A minibinder for shikimate kinase, substitution by substitution

The target is shikimate kinase from a Clostridiales bacterium, possibly one domain of it: MKNILIGGTVRSGKSTLANLIRNKLKYSLVEGDSIVNAFDVVFPELGIVHKKPKEAREKFKPFLFELLNGFCRDLKYNGNVTIFPGAQFLPESIYEYPKKDKFIVIFLGMSDATPQQLMTKIRGMDTNFDWTHNRSDDQLLNNCKEIVNESIELKNKCNEYGFYYFDTFKNRNEILNQIVSLIEKENSL

The starting binder has 64 residues: VIDYDARDAIFFFLRLLYERFGGRPSDFDDLLRALRRRDDDDDDDDFYDRIVSAFRRLRRALER

The predicted pose of the binder on its target:
């Protein structure tokens, strides 16, 4: 059985997918972004910061590999499968990891959206607790442009490296349930 | 939220990280015992707070 890595852009549904897998398959969940943020808080001299993922990628990569090595060991898991959602699990970093075949690797994006479509969807779903609630339409549109552009780049890298890429802008619940079924099938062998 | 099996995997990662920074294995056993008995600290800690606390204990052990 293989542990699960979930990468992808903001708002692509990584946490929703991770919780769906945990609830249906009873797998364990470790939030990868919490680990990266803990490096920033406790070891700031290492330069591992969430907001600059390319620079932080090279500095984080040896620790990412040690984290993944810890979760490849059968003796430590006692057979329980663990889910790792994290924004810092970049396709180029995972491609370089020698034991990547010990994991089911999934990337989520919204490359099928236009920035305008994504902004409209976010406005329809926003609450007072969302960071997007107080953004002007121009500010939010620029954020949506960035998300869409990042999603297109992510899709292209996944195609280049041979990783699963799923677009979650349209039919999200159907797509996420298909991913859970894929994981269940691969781990039942 | 972290369950018991995921906690063991995190402790294994902390051991590998500790050794990478030149820590002695005997000193890590004391760290591990301290981490395992933290259930009596603040009862509302989430995963982020727990991992930050574990990293702080790791840093202190390395500075010995």
């Amino acid at each position: 059985m293989k542990n699960i890595l979930i990468g992808g852009t903001v708002r692509s549904g990584k946490s929703t997918l991770a919780n769906l897998i945990r609830n249906k398959l009873k797998y364990s969940l470790v939030e990868g972004d919490s680990i990266v943020n803990a490096f920033d808080v406790v070891f700031p001299e290492l330069g591992i910061v969430h907001k600059k993922p390319k620079e932080a990628r090279e500095k984080f990569k040896p620790f990412l590999f040690e984290l993944l090595n810890g979760f490849c060991r059968d003796l430590k898991y006692n057979g329980n499968v663990t889910i790792f959602p994290g924004a810092q699990f970049l396709p180029e970093s995972i491609y370089e990891y020698p034991k990547k075949d010990k994991f089911i690797v999934i990337f989520l994006g919204m490359s099928d959206a236009t920035p305008q479509q994504l902004m409209t969807k976010i406005r329809g779903m926003d609450t007072n607790f969302d960071w997007t609630h107080n953004r002007s339409d121009d500010q939010l549109l620029n954020n949506c442009k960035e998300i869409v552009n990042e999603s297109i780049e992510l899709k292209n890298k996944c195609n280049e490296y041979g990783f699963y890429y799923f677009d979650t802008f349209k039919n999200r619940n159907e797509i996420l349930n298909q991913i859970v079924s894929l994981i269940e099938k691969e781990n039942s062998l | 939220v972290i369950d018991y099996d995921a906690r063991d995997a995190i402790f294994f990662f902390l051991r590998l990280l500790y050794e990478r920074f030149g820590g002695r294995p005997s000193d890590f056993d004391d760290l591990l015992r301290a981490l395992r008995r933290r259930d009596d600290d603040d009862d509302d800690d989430d995963f982020y707070d727990r991992i930050v606390s574990a990293f702080r204990r790791l840093r202190r052990a390395l500075e010995r």

The site is mostly helical. The target presents nonpolar side chains, including Val30, Ile35, Phe39, Val42, Phe43, Phe63, Leu67 and Phe71, along with polar ones such as Ser34, Asn37, Glu45 and Glu66. The binder meets them with its first and third helices. Every structure and outcome here comes from computational prediction, not from measurement. Each mutant is made from the running best, initially the starting binder, and compared with it.

What does p.Arg20Lys do to the starting binder? The mutant scores about the same. Arg20, in the binder's first helix, rests against the target's Phe63, while lysine finds no lasting partner. That contact therefore seems to contribute little, and the running best is unchanged.

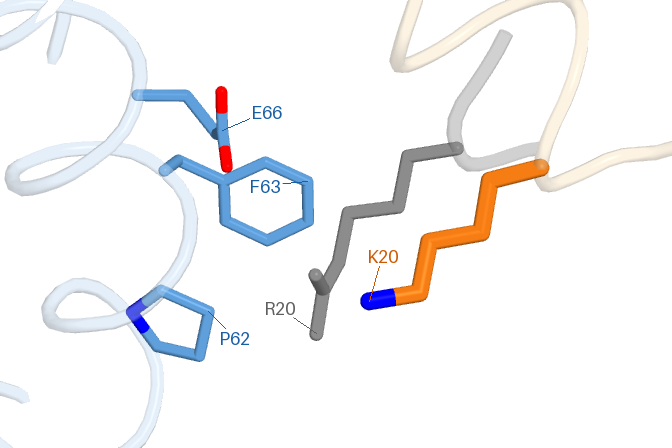
The p.Arg20Lys substitution with the target's Pro62, Phe63 and Glu66; in the close-ups, the old side chain is gray, the new one orange and target residues blue. Each close-up shows one of several predicted models, with close polar atoms joined by dashes; the text goes by what most predictions agree on, which may be fewer bonds.

How does p.Arg59His fare? It ranks far lower and is dropped. Arg59, in the third helix, lies along the target's Val42 and Phe43, hydrogen-bonds to the Val42 backbone and forms a salt bridge with Glu45. With histidine, the binder cannot be placed reliably. A shorter, mostly uncharged side chain plausibly cannot supply what arginine does here.

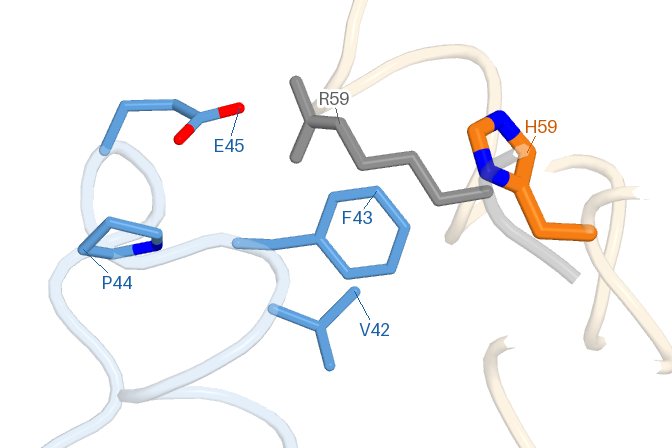
The p.Arg59His substitution with the target's Val42, Phe43, Pro44 and Glu45.

What follows from p.Phe55Ile/p.Arg59Tyr? Computed binding goes down sharply, and the pair is discarded. The binder's Phe55 covers the target's Ala38, Phe39, Val42 and Phe43, beside the spot where Arg59 sits. The mutant yields no trustworthy arrangement of the complex, and because the ring and the charge disappear together, the loss cannot be assigned to either.

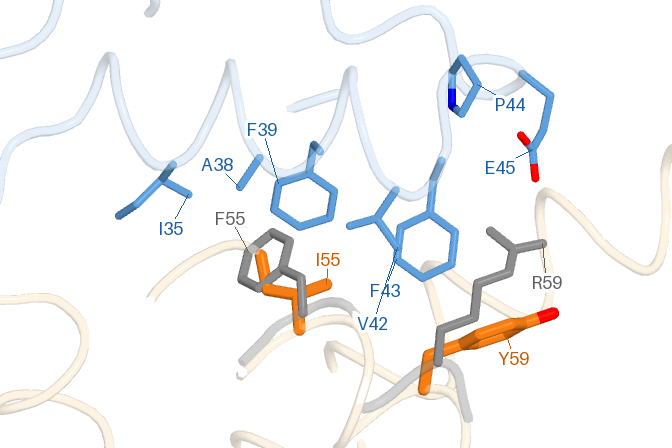
The p.Phe55Ile/p.Arg59Tyr pair with the target's Ile35, Ala38, Phe39, Val42, Phe43 and Glu45.

And p.Phe55Tyr on its own? It is predicted to diminish binding greatly and is not kept. Tyrosine adds only a hydroxyl, yet the binder's position becomes uncertain. The nonpolar patch around the target's Phe39 and Phe43 probably demands a close fit, with neither room nor a partner for a polar tip.

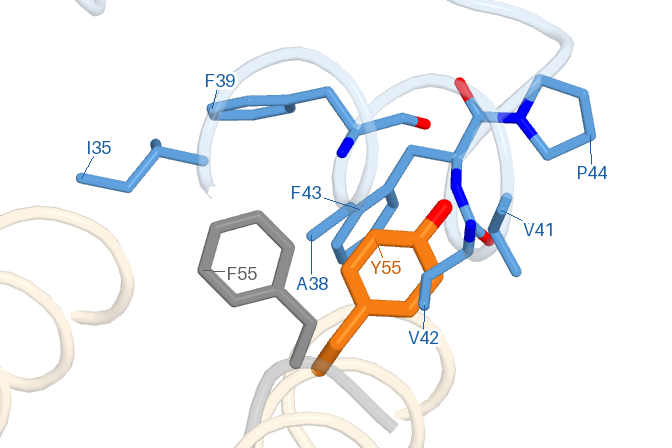
The p.Phe55Tyr variant laid onto the earlier design's pose, with the target's Ile35, Ala38, Phe39, Val42 and Phe43.

What about the same exchange elsewhere in that helix, p.Phe47Tyr? This mutant ranks level with the running best, which stays. Phe47 sits against the target's Val30, Glu31, Ser34 and Ile35, whereas tyrosine only grazes Val30, Glu31 and Ser34. These partly polar surroundings may accommodate a hydroxyl more easily.

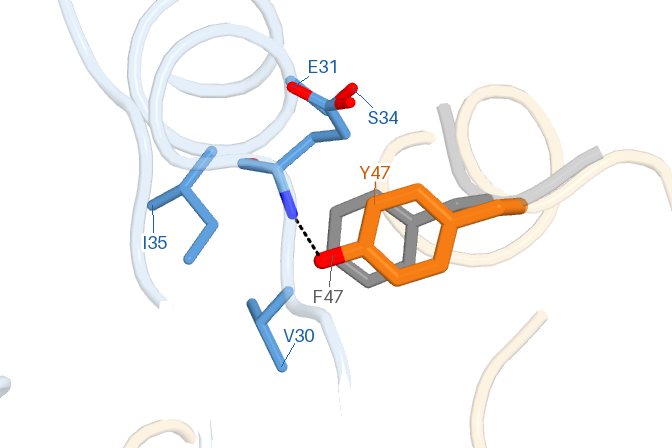
The p.Phe47Tyr substitution with the target's Val30, Glu31, Ser34 and Ile35.

Where does p.Arg59Lys rank? It scores about even with the running best and is not adopted. Lysine retains the hydrogen bond to the target's Val42 backbone and the contacts with Val42 and Phe43, but loses the salt bridge to Glu45. Taken with histidine, this suggests that a long, flexible, positive side chain that reaches the backbone matters more than the salt bridge itself.

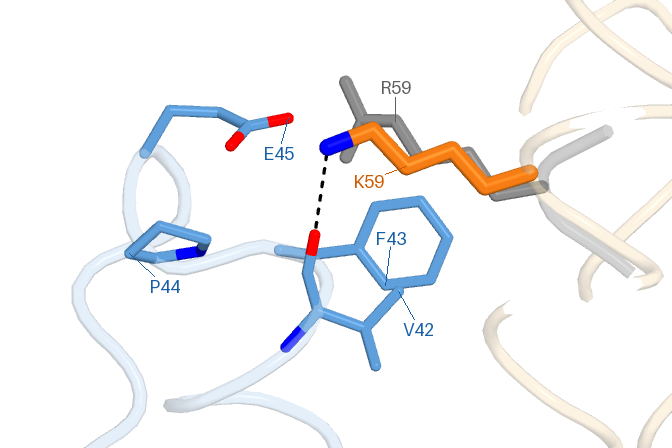
The p.Arg59Lys substitution with the target's Val42, Phe43, Pro44 and Glu45.

What is the effect of p.Arg20Tyr? Computed binding hardly moves, so arginine stays. Tyrosine merely brushes the target's Phe63. The binder's Phe21 trades Phe63 for Leu46, and its Phe12 leaves Gly70. With lysine and tyrosine both tolerated, position 20 appears undemanding.

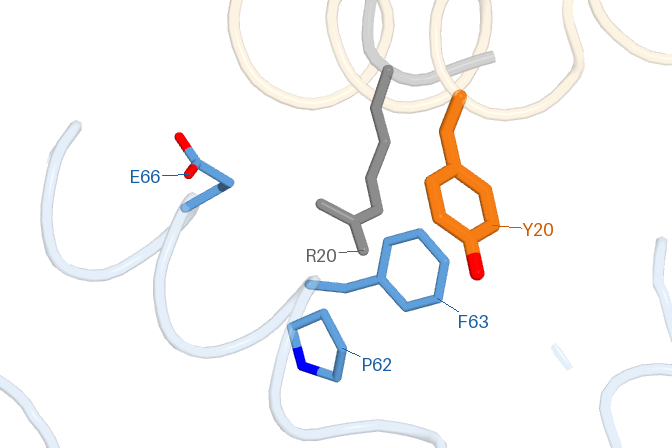
The p.Arg20Tyr substitution with the target's Pro62, Phe63 and Glu66.

How does p.Ile10Met compare? Expected affinity is essentially unchanged, and the running best stands. Ile10, in the first helix, touches the target's Val30 and Phe71. Methionine keeps only Phe71, and the binder settles somewhat differently. A flexible nonpolar side chain apparently serves about as well as a branched one.

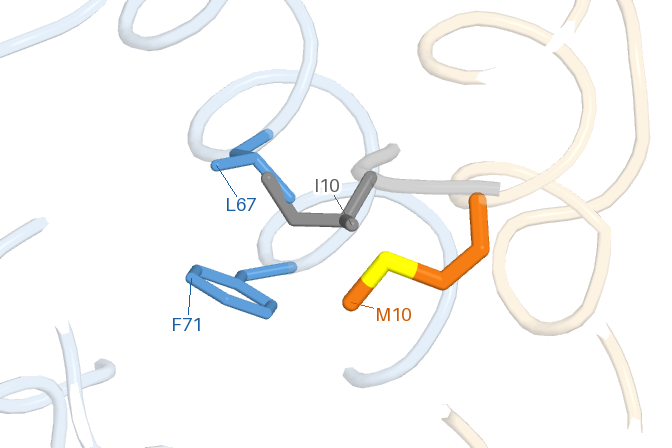
The p.Ile10Met substitution, with the old binder laid onto the new pose, beside the target's Leu67 and Phe71.

What happens with p.Tyr48Glu? The mutant scores far above the running best and takes its place. Tyr48, in the third helix, leans on the target's Ser34 and Asn37. Glutamate preserves both contacts and adds a hydrogen bond to Asn37. A carboxylate is a good acceptor for an amide, so it likely suits this polar spot better than a bulky ring does.

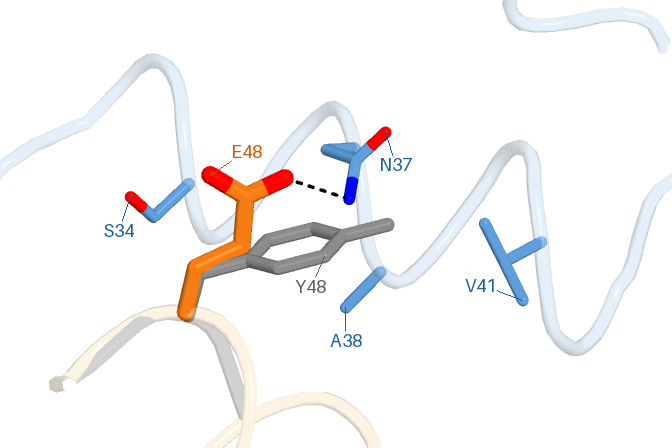
The p.Tyr48Glu substitution with the target's Ser34, Asn37, Ala38 and Val41.

With Glu48 in place, what does p.Ala6Val do? It is expected to reduce affinity and is set aside. Ala6, in the loop before the first helix, skims the target's Ser28, Val30 and Thr82, while valine skims Leu29 instead. Glu48 gains a hydrogen bond to Ser34, but the binder's Phe13 loses Glu66 and its Ile51 loses Ser34. The extra bulk may unsettle the fit elsewhere without making a firm contact of its own.

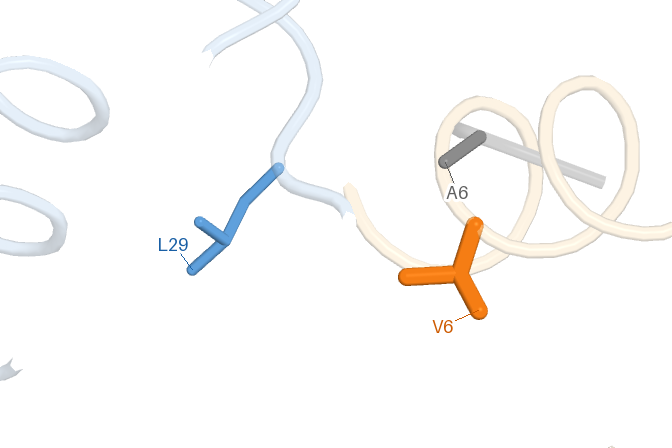
The p.Ala6Val substitution, with the old binder laid onto the new pose, beside the target's Leu29.

How does p.Phe55Leu turn out? It falls far below the running best and is rejected. Leucine still reaches the target's Ala38, Phe39, Val42 and Phe43, but the binder shifts: its Phe12 leaves Arg73, and its Phe21 leaves Phe43 and Phe63. Being nonpolar is evidently not enough. Together with tyrosine, this points to a need for phenylalanine's particular size and flat, nonpolar shape.

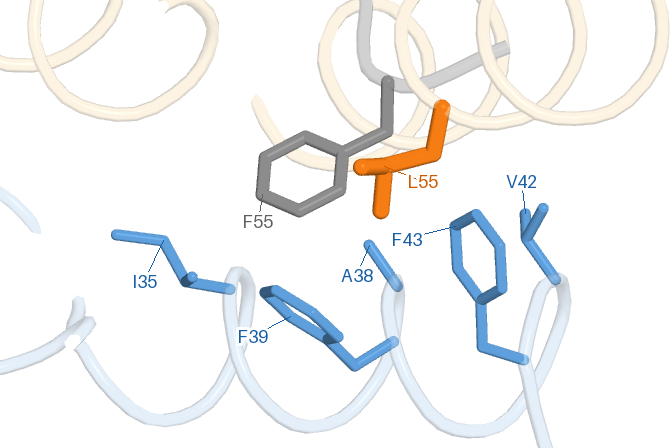
The p.Phe55Leu substitution with the target's Ile35, Ala38, Phe39, Val42 and Phe43.

What comes of p.Asp5Asn? It is predicted to boost binding and becomes the running best. Asp5, in the opening loop, makes only glancing contact with the target's Ser28 and Asn80, whereas asparagine nestles against Leu75 and Gly79. The binder's Asp3 gains a hydrogen bond to the Asn80 backbone, its Ala9 meets Gly70 and its Leu58 meets Phe43. Removing the charge may let the loop lie closer, since a neutral amide costs less to shield from water.

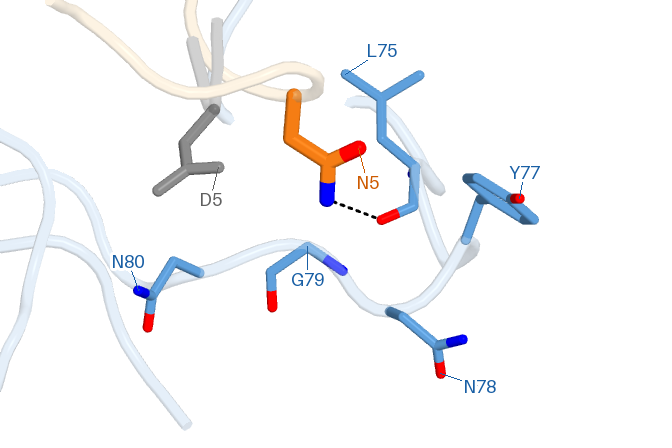
The p.Asp5Asn substitution, with the old binder laid onto the new pose, beside the target's Leu75, Tyr77, Asn78, Gly79 and Asn80.

On a binder carrying Asn5 and Glu48, how does p.Ala9Asn do? It ranks lower, and alanine is retained. Both side chains contact the target's Gly70 and Phe71, but with asparagine the binder's Asp3 loses its bond to Asn80, Asn5 loses Gly79 and Ile10 loses Val30. Glycine lets a neighboring helix approach closely, and a larger, polar side chain probably interferes with that approach.

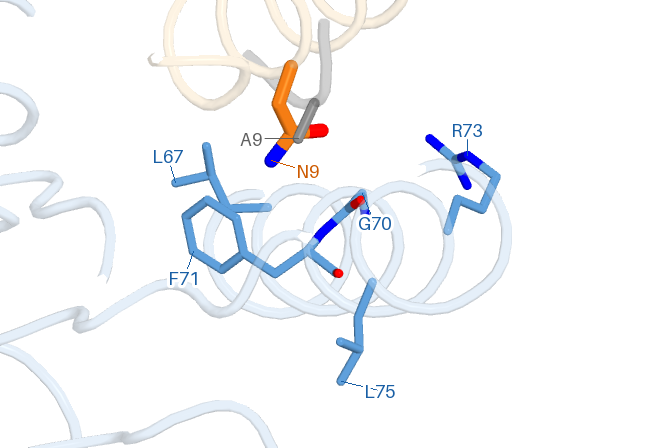
The p.Ala9Asn substitution with the target's Leu67, Gly70, Phe71, Arg73 and Leu75.

What does p.Phe47Leu bring? Computed binding goes down steeply, so it is not carried forward. Phenylalanine's contacts with the target's Val30, Glu31, Ser34 and Ile35 give way to faint ones with Leu29 and Val30. The binder's Ile51 moves from Ser34 and Ala38 to Ile35, and Asp3 loses its bond to Asn80. Tyrosine also touched lightly yet was tolerated, so contacts alone do not explain the difference; the aromatic ring may be what counts.

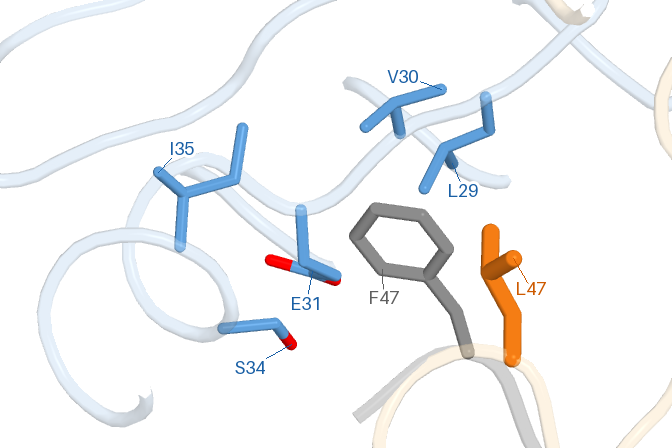
The p.Phe47Leu substitution with the target's Leu29, Val30, Glu31, Ser34 and Ile35.

What is the result of p.Phe13Tyr? The mutant scores below the running best, which is kept. Phe13, in the first helix, fits against the target's Phe39, Glu66 and Leu67. Tyrosine hydrogen-bonds to the Phe63 backbone but holds only Leu67 of the old partners. The binder shifts, and its Asp3, Asn5 and Ala9 lose Asn80, Gly79 and Gly70 respectively. The new bond seems not to repay the disrupted packing.

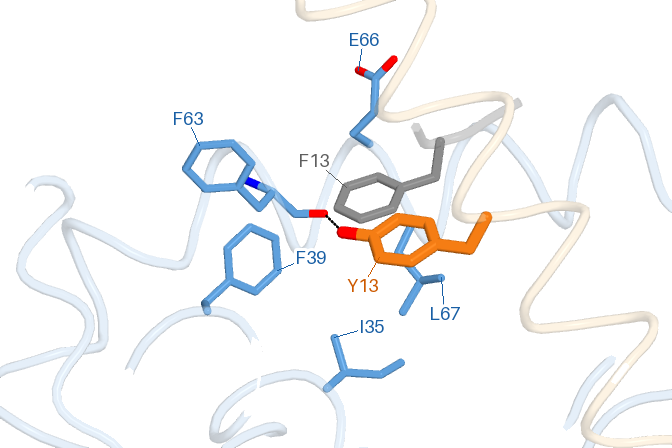
The p.Phe13Tyr substitution with the target's Ile35, Phe39, Phe63, Glu66 and Leu67.

How does p.Leu16Gln/p.Phe21Leu fare? The pair is expected to enhance affinity and becomes the running best. In the first helix, Gln16 touches the target's Glu66 as leucine did, and Leu21 keeps Phe43 and Leu46 while giving up Phe63. The binder's Ala9 gains Asp74, and its Asp8 hydrogen-bonds to Asn78, though it also nears the like-charged Asp74. Asp3 loses Asn80 and Asn5 loses Gly79. Glutamine may suit an acidic neighbor, and leucine may ease the helix's fit, but neither is tested alone, so neither can take the credit.

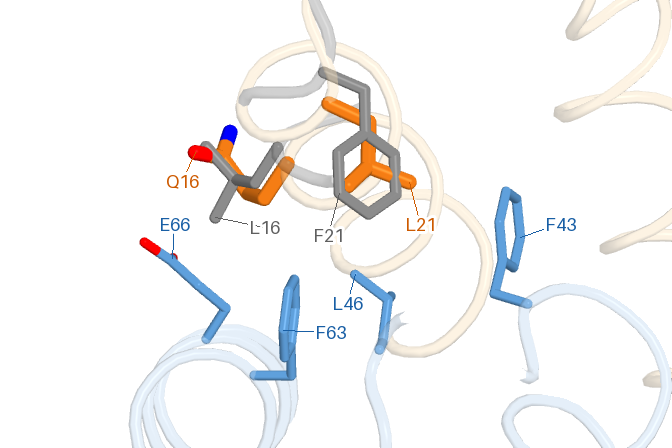
The p.Leu16Gln/p.Phe21Leu pair with the target's Phe43, Leu46, Phe63 and Glu66.

With Gln16 and Leu21 present, what does p.Ala9Asn do? It ranks lower here too and is dropped. Alanine contacts the target's Gly70, Phe71 and Asp74, while asparagine keeps only Phe71. The binder's Phe47 picks up Glu31, but Asp8 loses its bond to Asn78, Ile10 loses Val30 and Phe12 loses Asn69. The same outcome in two backgrounds supports the idea that this spot needs a small side chain.

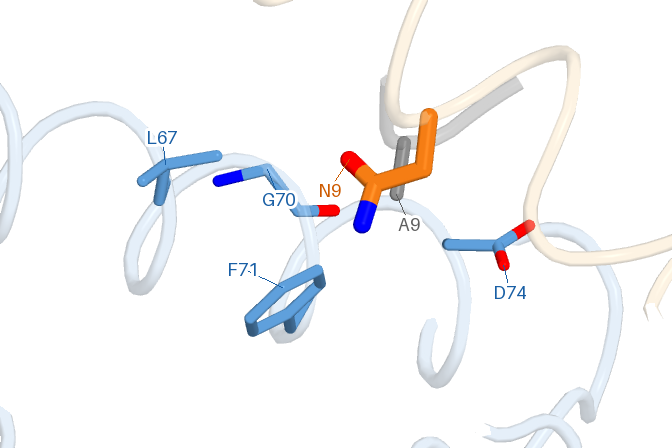
The p.Ala9Asn substitution with the target's Leu67, Gly70, Phe71 and Asp74.

The best design overall carries p.Asp5Asn/p.Leu16Gln/p.Phe21Leu/p.Tyr48Glu, ranks far higher than the starting binder and has a confidently predicted interface: VIDYNARDAIFFFLRQLYERLGGRPSDFDDLLRALRRRDDDDDDDDFEDRIVSAFRRLRRALER

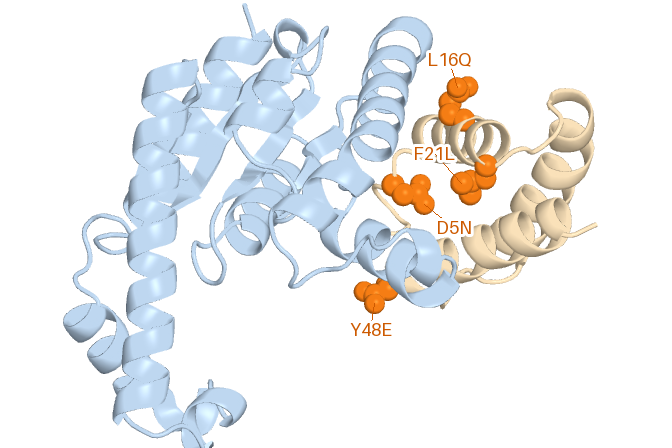
The whole final complex, with the target pale blue, the binder pale orange and the side chains that differ from the start as orange spheres.

The predictions favor a binder that covers this target's nonpolar surface closely and matches the polar residues beside it. In the third helix, they favor phenylalanine at 55 over the target's Ala38, Phe39, Val42 and Phe43, an aromatic ring at 47 near Val30 and Ile35, arginine or lysine at 59 to reach the Val42 backbone, and glutamate at 48, which in the final model hydrogen-bonds to both Ser34 and Asn37.

In the first helix, they favor a small alanine at 9 against the target's Gly70 and Phe71, and phenylalanine at 13 against Phe39 and Leu67. Gln16 and Leu21 are supported only as a pair, while positions 10 and 20 tolerate the alternatives tried. In the opening loop, neutral asparagine is preferred to aspartate at 5, although it is not among the final model's interface contacts.

The predictions argue against a hydroxyl on the ring at 13 or 55, leucine at 47 or 55, histidine at 59, and added bulk such as valine at 6 or asparagine at 9.